# Designing a nanobody against the flagellar chaperone FliS

The site on FliS, a flagellar secretion chaperone from Rhodobacterales, posed a problem of mixed chemistry. Its helices presented leucines, isoleucines and aromatic rings close to several acidic side chains, so a binder had to cover a greasy surface without burying charges unpaired. All structures and binding effects described here were predicted by computer, and none was measured in a laboratory.

Target sequence: MTISLARSRYRQAEAVGHPRIDDPHEVISVTLRELHRSLDVMVAARAKDRLPPEEHSSRALTAIYILQSSLDMERGADIAELLMQLYEFARQQVLASIRKDESALLVEARDSIADILEAWRGIGPQVKGQGK

Starting nanobody: QVQLVESGGGLVQAGGSLRLSCAASGYTSGIFAIGWFRQAPGKEREGVAAMFKPLDSTLYADSVKGRFTISRDKGKNTVYLQMDSLKPEDTATYYCAAGTLVDHYLDYDQWGQGTQVTVSS

The two are predicted to dock like this:
Amino acid sequence: MTISLARSRYRQAEAVGHPRIDDPHEVISVTLRELHRSLDVMVAARAKDRLPPEEHSSRALTAIYILQSSLDMERGADIAELLMQLYEFARQQVLASIRKDESALLVEARDSIADILEAWRGIGPQVKGQGK
Amino acid sequence: QVQLVESGGGLVQAGGSLRLSCAASGYTSGIFAIGWFRQAPGKEREGVAAMFKPLDSTLYADSVKGRFTISRDKGKNTVYLQMDSLKPEDTATYYCAAGTLVDHYLDYDQWGQGTQVTVSS
Repeated sequence: MTISLARSRYRQAEAVGHPRIDDPHEVISVTLRELHRSLDVMVAARAKDRLPPEEHSSRALTAIYILQSSLDMERGADIAELLMQLYEFARQQVLASIRKDESALLVEARDSIADILEAWRGIGPQVKGQGK
Repeated sequence: QVQLVESGGGLVQAGGSLRLSCAASGYTSGIFAIGWFRQAPGKEREGVAAMFKPLDSTLYADSVKGRFTISRDKGKNTVYLQMDSLKPEDTATYYCAAGTLVDHYLDYDQWGQGTQVTVSS
């Protein structure tokens, strides 16, 4: 599974004395970027009345699985449930696109992931630098 | 830094309605959520409702679902809490707060001054 591969790469980097790569925040950031890119390809393809290459739909589903599997529903409380629902929304739109459903809300899915990614990138470092 | 100013509180009879406003000014980049919280005397502060940037998604505390509605005005950076069918147990100081997303949690580190809502029987 893709989650095991990501954890293995993190441990490999840690073992050589580099900064830890198994930072959960960085794993989520990379996965969100990959999902956004795959969704963007799917949006662009539909705008041209074409199907995206199957690899982008598969990458999107894999990224969503990683994101949903990474949520701590017990400690995350209401925000984890919200994120789960947003990721599930995106999953349903990707599946609809694979089924050639013209009503798939791919733009809405892409834009919701972009909003999460922007918040994930723009606030994390600033919050750490503010001292609590 | 974002600055948040609540308004719209007051005294209202049970069954009545109030509309709270949260005006945001200053730097708003990176804000993922605007939430409404309340604190009654002798109780801990609790979440009431929140609006999130993705899809304008909303969450409500079970105690207010169906009675309270959160909305926003894109042009004025203002978030509203429409409170209908008010009950005496809704009496509290209401605060708005701006949240940033940290891993799986919202970190609400910017708060307004609060506005008092009193619901008489």

Residues are numbered sequentially along each chain, without an antibody numbering scheme. Every mutation was in the binder, and each round was built on and compared with the baseline, the best design up to that point.

## Round 1: H104Y

Binder H104, in CDR3, only grazed the target around S70, L71 and I79. The H104Y variant's predicted affinity rose above the starting design's, and it became the baseline. The tyrosine hydrogen-bonded to target S70 and packed against L71, L83 and W120. Its longer, hydroxyl-tipped ring probably suited a hydrophobic patch with a polar partner at the edge.

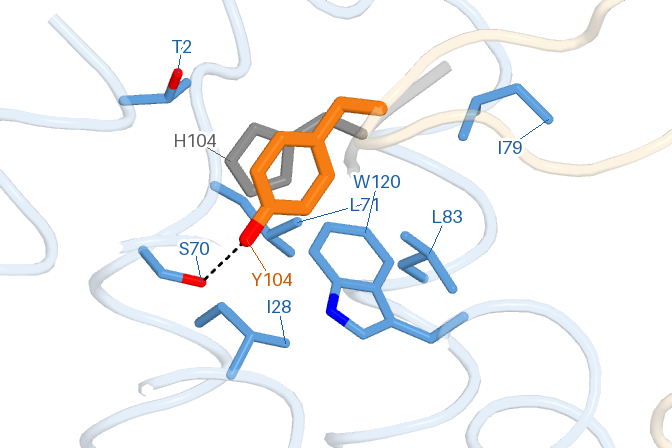
H104Y, with the old side chain in gray, the new one in orange, and target residues including S70, L71, L83 and W120 in blue. Dashes in these pictures mark polar contacts in a single prediction; the text counts only contacts that most of the models share.

## Round 2: L55R and L101I

L55 in CDR2 lay against target L86, F89 and S112, and L101 in CDR3 against A119 and W120. The L55R/L101I variant kept its predicted affinity, so the baseline stayed. In a shifted pose, R55 still reached L86 and F89 and formed a salt bridge with target E108. I101 added target I116 and backbone hydrogen bonds to A119 and R121. The cost of stripping water from these polar groups may have cancelled their benefit.

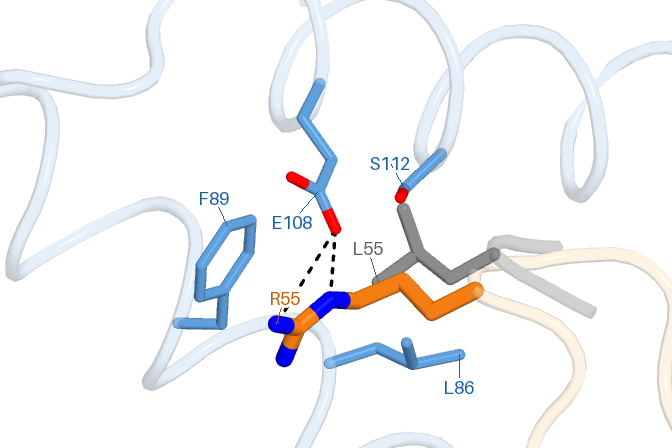
L55R beside target L86, F89, E108 and S112.

## Round 3: K53H and S57M

In CDR2, K53 rested on target D115 and formed a salt bridge with E118, while S57 brushed L82 and L86. Modelling indicated that K53H with S57M greatly weakened the interface, and both were dropped. No reliable pose emerged. Histidine, shorter and mostly neutral, probably served the acidic patch poorly, although the larger methionine could also have interfered.

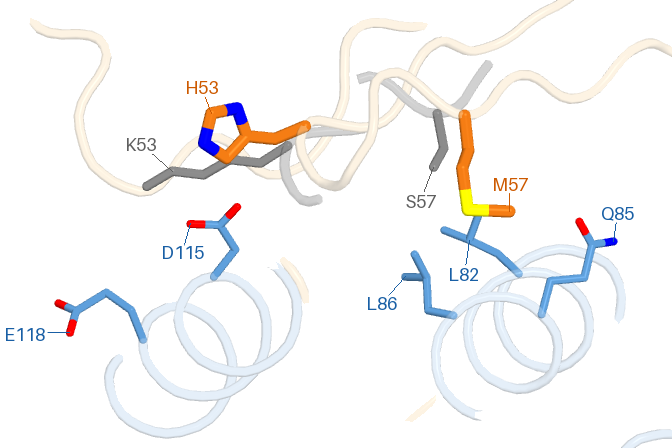
S57M and K53H with target L82, L86, D115 and E118.

## Round 4: Y27F and P54E

Y27 in CDR1 had no stable contact, whereas P54 in CDR2 sat against target L86, S112 and D115. The Y27F/P54E variant's predicted affinity sank far below the baseline. Its placement on the target was uncertain. Glutamate would have put a negative charge near target D115 and removed proline's restraint on the loop, but its effect could not be separated from that of Y27F.

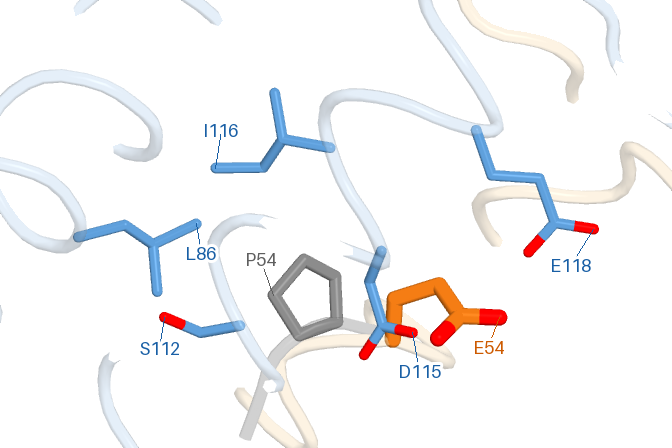
P54E overlaid on the baseline pose, near target L86, S112, D115 and E118.

## Round 5: F52I

The ring of F52, in CDR2, contacted target I79 and L82. The F52I variant held its computed affinity and was not adopted. The pose moved, I52 touched only L82, and binder F32 lost its own contact with that leucine. An aromatic ring therefore seemed dispensable here, at least with a sizeable hydrophobic replacement.

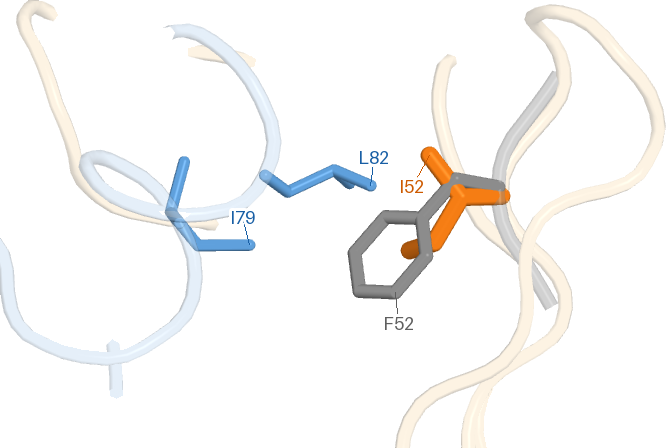
F52I next to target I79 and L82.

## Round 6: Y27W and L55K

Binder Y27 made no lasting contact, and L55 covered target L86, F89 and S112. The model predicted that Y27W with L55K weakened the interface, so neither was kept. W27 found no steady partner. K55 packed against L86 and F89 and paired with target E108, while binder F32 and L101 gained target I79. These contacts did not explain the loss, but as in round 2, a bridge to E108 came with no net predicted gain.

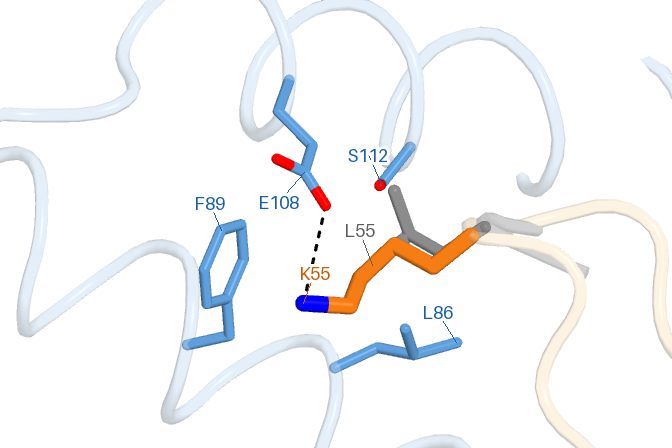
L55K among target L86, F89, E108 and S112.

## Round 7: D103E and Y104W

In CDR3, D103 skimmed target H25 and W120, and Y104 hydrogen-bonded to S70 while packing against L71, L83 and W120. The D103E/Y104W variant's expected affinity fell below the baseline. The pose shifted, and E103 made only glancing contacts. W104 touched target I28, S70, L71 and W120 but lacked the hydrogen bond and the L83 contact. Those losses were a plausible cause, though D103E may have contributed.

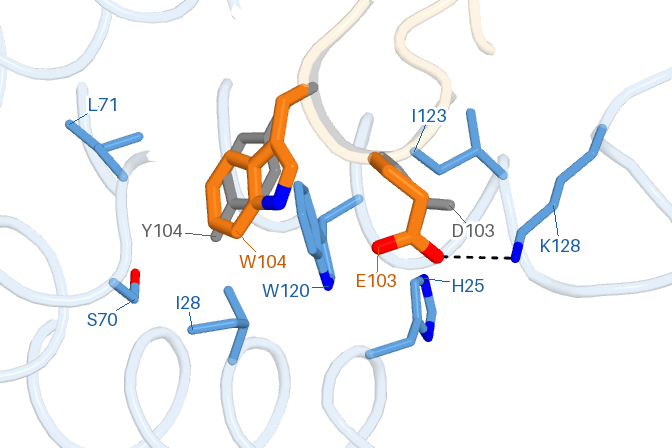
Y104W and D103E with target H25, I28, S70, L71 and W120.

## Round 8: F52I and D103G

Binder F52 lay on target I79 and L82, and D103 had only light contact with H25 and W120. The F52I/D103G variant retained its predicted affinity, leaving the baseline in place. The pose shift and lost contacts of round 5 recurred, and G103 just grazed W120. Since F52I alone had also been neutral, the aspartate side chain probably contributed little.

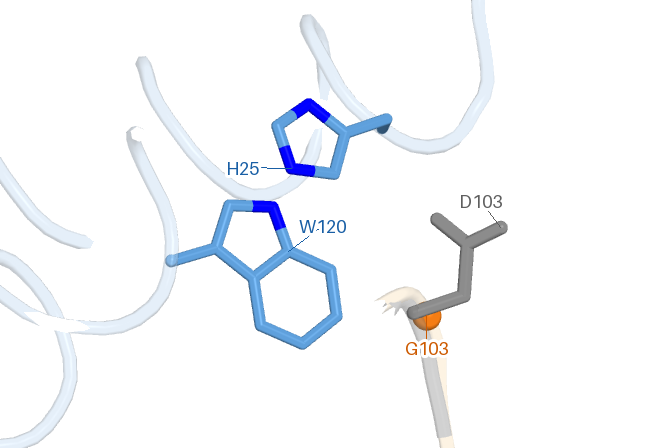
D103G near target H25 and W120.

## Round 9: P54R and Y104V

Binder P54 met target L86, S112 and D115, while Y104 engaged S70, L71, L83 and W120. In the model, P54R with Y104V severely weakened the interface, and the pair was discarded. No dependable pose was found. Valine lacked tyrosine's reach and hydroxyl, and arginine may have been too bulky for the proline's place. Either could have accounted for the result.

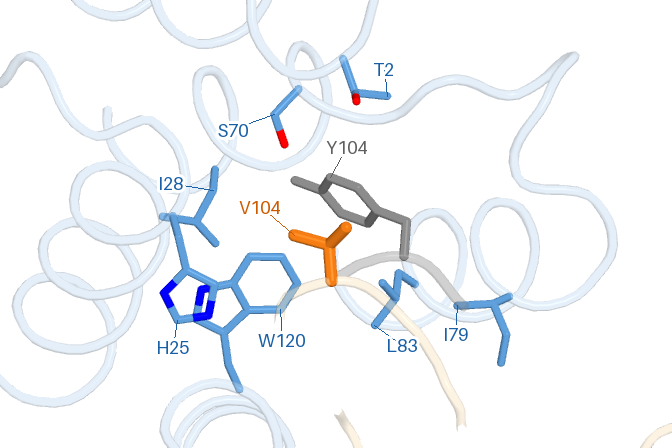
Y104V overlaid on the baseline pose, with target I28, S70, I79, L83 and W120.

## Round 10: Y27W and F32E

In CDR1, Y27 had no persistent partner, while F32 packed against target L82, I116 and A119. The Y27W/F32E variant's predicted affinity dropped far below the baseline. The complex could not be modelled with confidence. Forcing a carboxylate onto three nonpolar side chains was the likely problem, although Y27W had also been present in the milder loss of round 6.

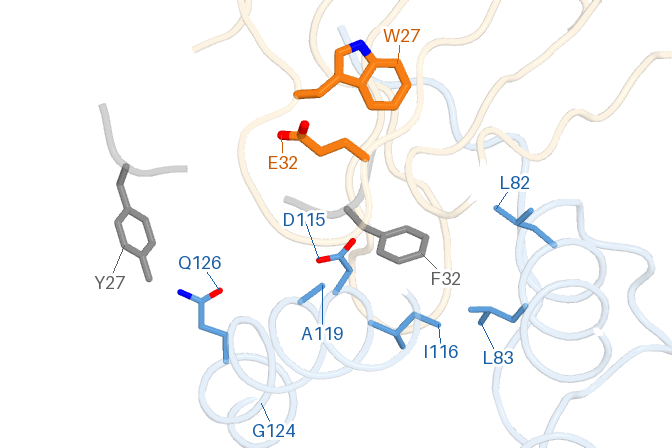
F32E and Y27W with target L82, D115, I116, A119 and G124.

## Round 11: S29G and D107V

S29 in CDR1 touched target G124, and D107 in CDR3 had no stable contact. The S29G/D107V variant gained predicted affinity and became the baseline. G29 barely reached target E118, and V107 stayed clear of the target. Elsewhere, binder F32 and L101 picked up target I79 as binder L106 released it. The benefit may have come indirectly, from loop rearrangement or one less negative charge near an acidic site, and neither mutation could be credited alone.

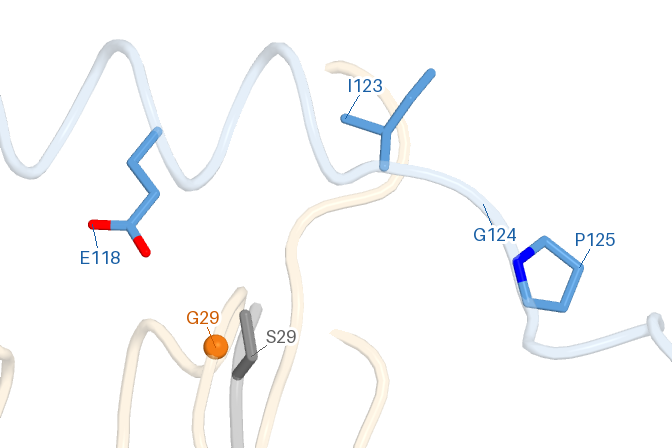
S29G near target E118, I123, G124 and P125.

## Round 12: Y105T

Y105 in CDR3 had no steady hold on the target. Modelling suggested that Y105T left the interface about as strong, and it was not carried forward. The pose shifted, but threonine likewise found no partner. Unlike its neighbour Y104, this side chain probably pointed away from the binding surface.

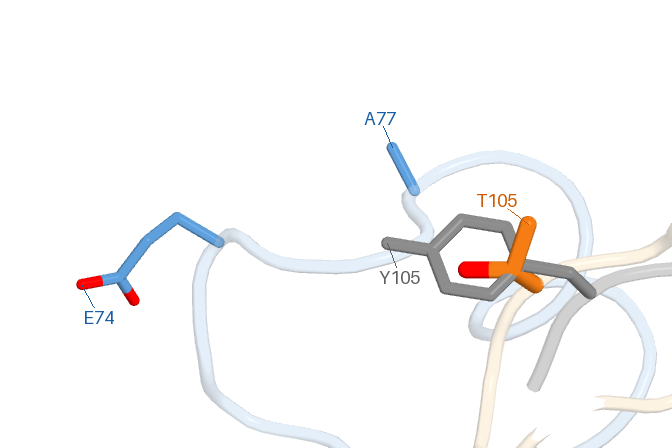
Y105T with target E74 and A77.

## Round 13: S57N and T100V

S57 in CDR2 lightly touched target L82 and L86, and T100 in CDR3 had no consistent contact in this baseline. The S57N/T100V variant's computed affinity climbed, making it the new baseline. N57 packed against target L82, while V100 made no steady contact. Asparagine's extra length may have filled out the interface edge, or valine may have steadied CDR3, but the two were never tested apart.

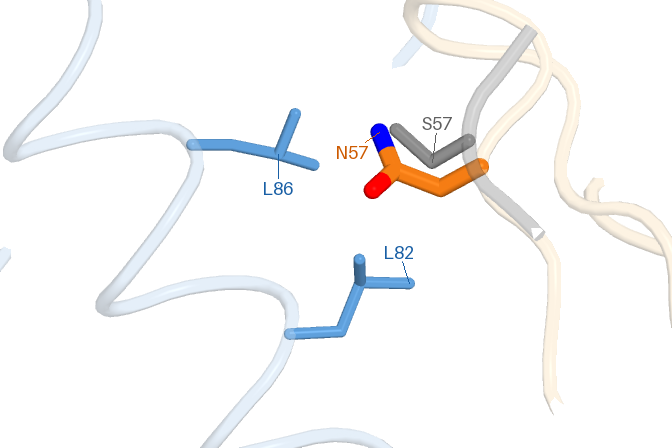
S57N beside target L82 and L86.

## Round 14: Y27L and L55Q

Binder Y27 now brushed the target loop at G122, I123, G124 and V127, and L55 packed against L86, F89, E108 and S112. The Y27L/L55Q variant lost a great deal of predicted affinity and was set aside. The pose moved, L27 left the loop, and binder F32 lost target I79. Q55 kept L86 and F89 and hydrogen-bonded to S112. A polar amide may have suited that largely greasy spot poorly, or the tyrosine may have mattered more than its light contacts implied.

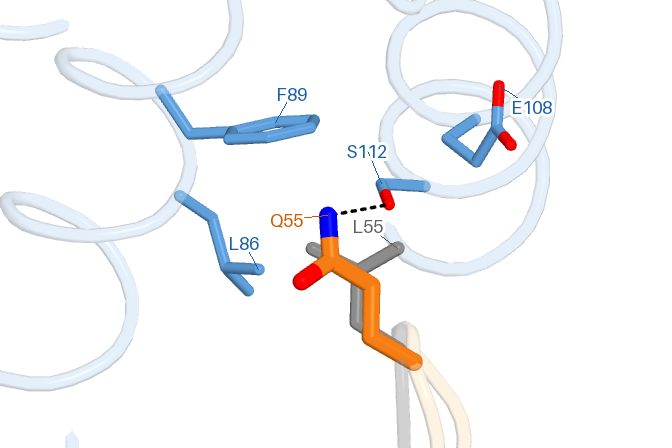
L55Q with target L86, F89, E108 and S112.

## Round 15: Y27F and F52V

Binder Y27 skirted the same target loop, and F52 rested on target L82. The model predicted a much weaker interface for Y27F with F52V, so the baseline stood. In an altered pose, F27 lost the loop, and V52 kept L82 while binder F32 lost it. Binder K53 gained a salt bridge to target D115, and Y104 a hydrogen bond to the S70 backbone, evidently without compensating. Valine may have been too small where isoleucine had sufficed, or the hydroxyl of Y27 may have been needed.

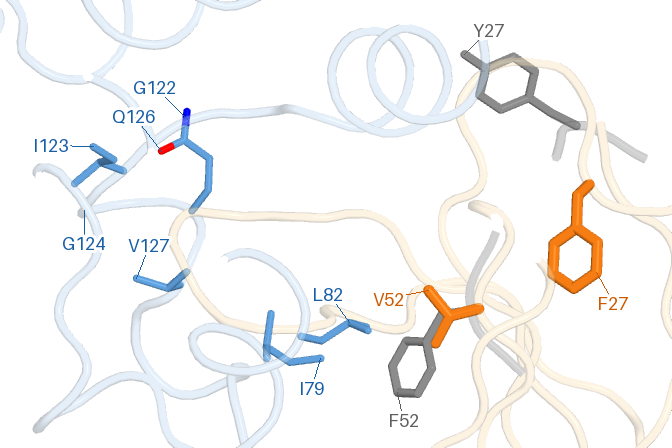
F52V and Y27F with target I79, L82, G122, I123, G124 and V127.

## What the predictions favor at this site

The best design came from round 13 and carried S29G, S57N, T100V, H104Y and D107V. Its interface was modelled with confidence, and its predicted binding was far better than the starting design's.

Final nanobody: QVQLVESGGGLVQAGGSLRLSCAASGYTGGIFAIGWFRQAPGKEREGVAAMFKPLDNTLYADSVKGRFTISRDKGKNTVYLQMDSLKPEDTATYYCAAGVLVDYYLVYDQWGQGTQVTVSS

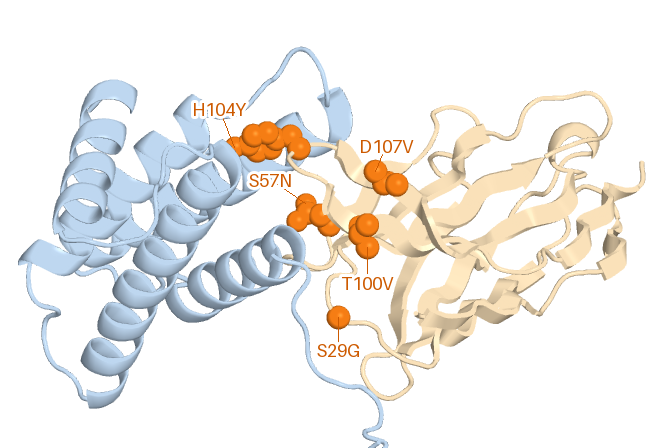
The final complex, with the target in pale blue, the binder in pale orange and the side chains that differ from the start as orange spheres.

The predictions favored hydrophobic coverage of the helices, with a few polar partners at the margins. Binder F32 spanned target I79, L82, I116 and A119, supported by L101 on I79 and A119 and by phenylalanine or isoleucine at position 52 on L82. Tyrosine at binder position 104, the only mutation to give a gain on its own, combined packing against target L71, L83 and W120 with a hydrogen bond to S70.

In CDR2, the favored arrangement was a positive K53 facing target D115 and E118, a compact P54 against L86 and S112, and a nonpolar L55 against L86 and F89. Binder N57 on target L82 and L59 on D78 completed the edge. CDR3 positions 103 and 105 tolerated smaller residues.

The predictions argued against charges at binder positions 32 and 54, and against replacing K53 or Y104, though all this evidence came from paired mutations. Every variant that replaced binder Y27 also fared worse, always alongside another change, so keeping it was the cautious choice. Extra polar contacts from binder position 55 to target E108 or S112 never came with a predicted improvement over leucine.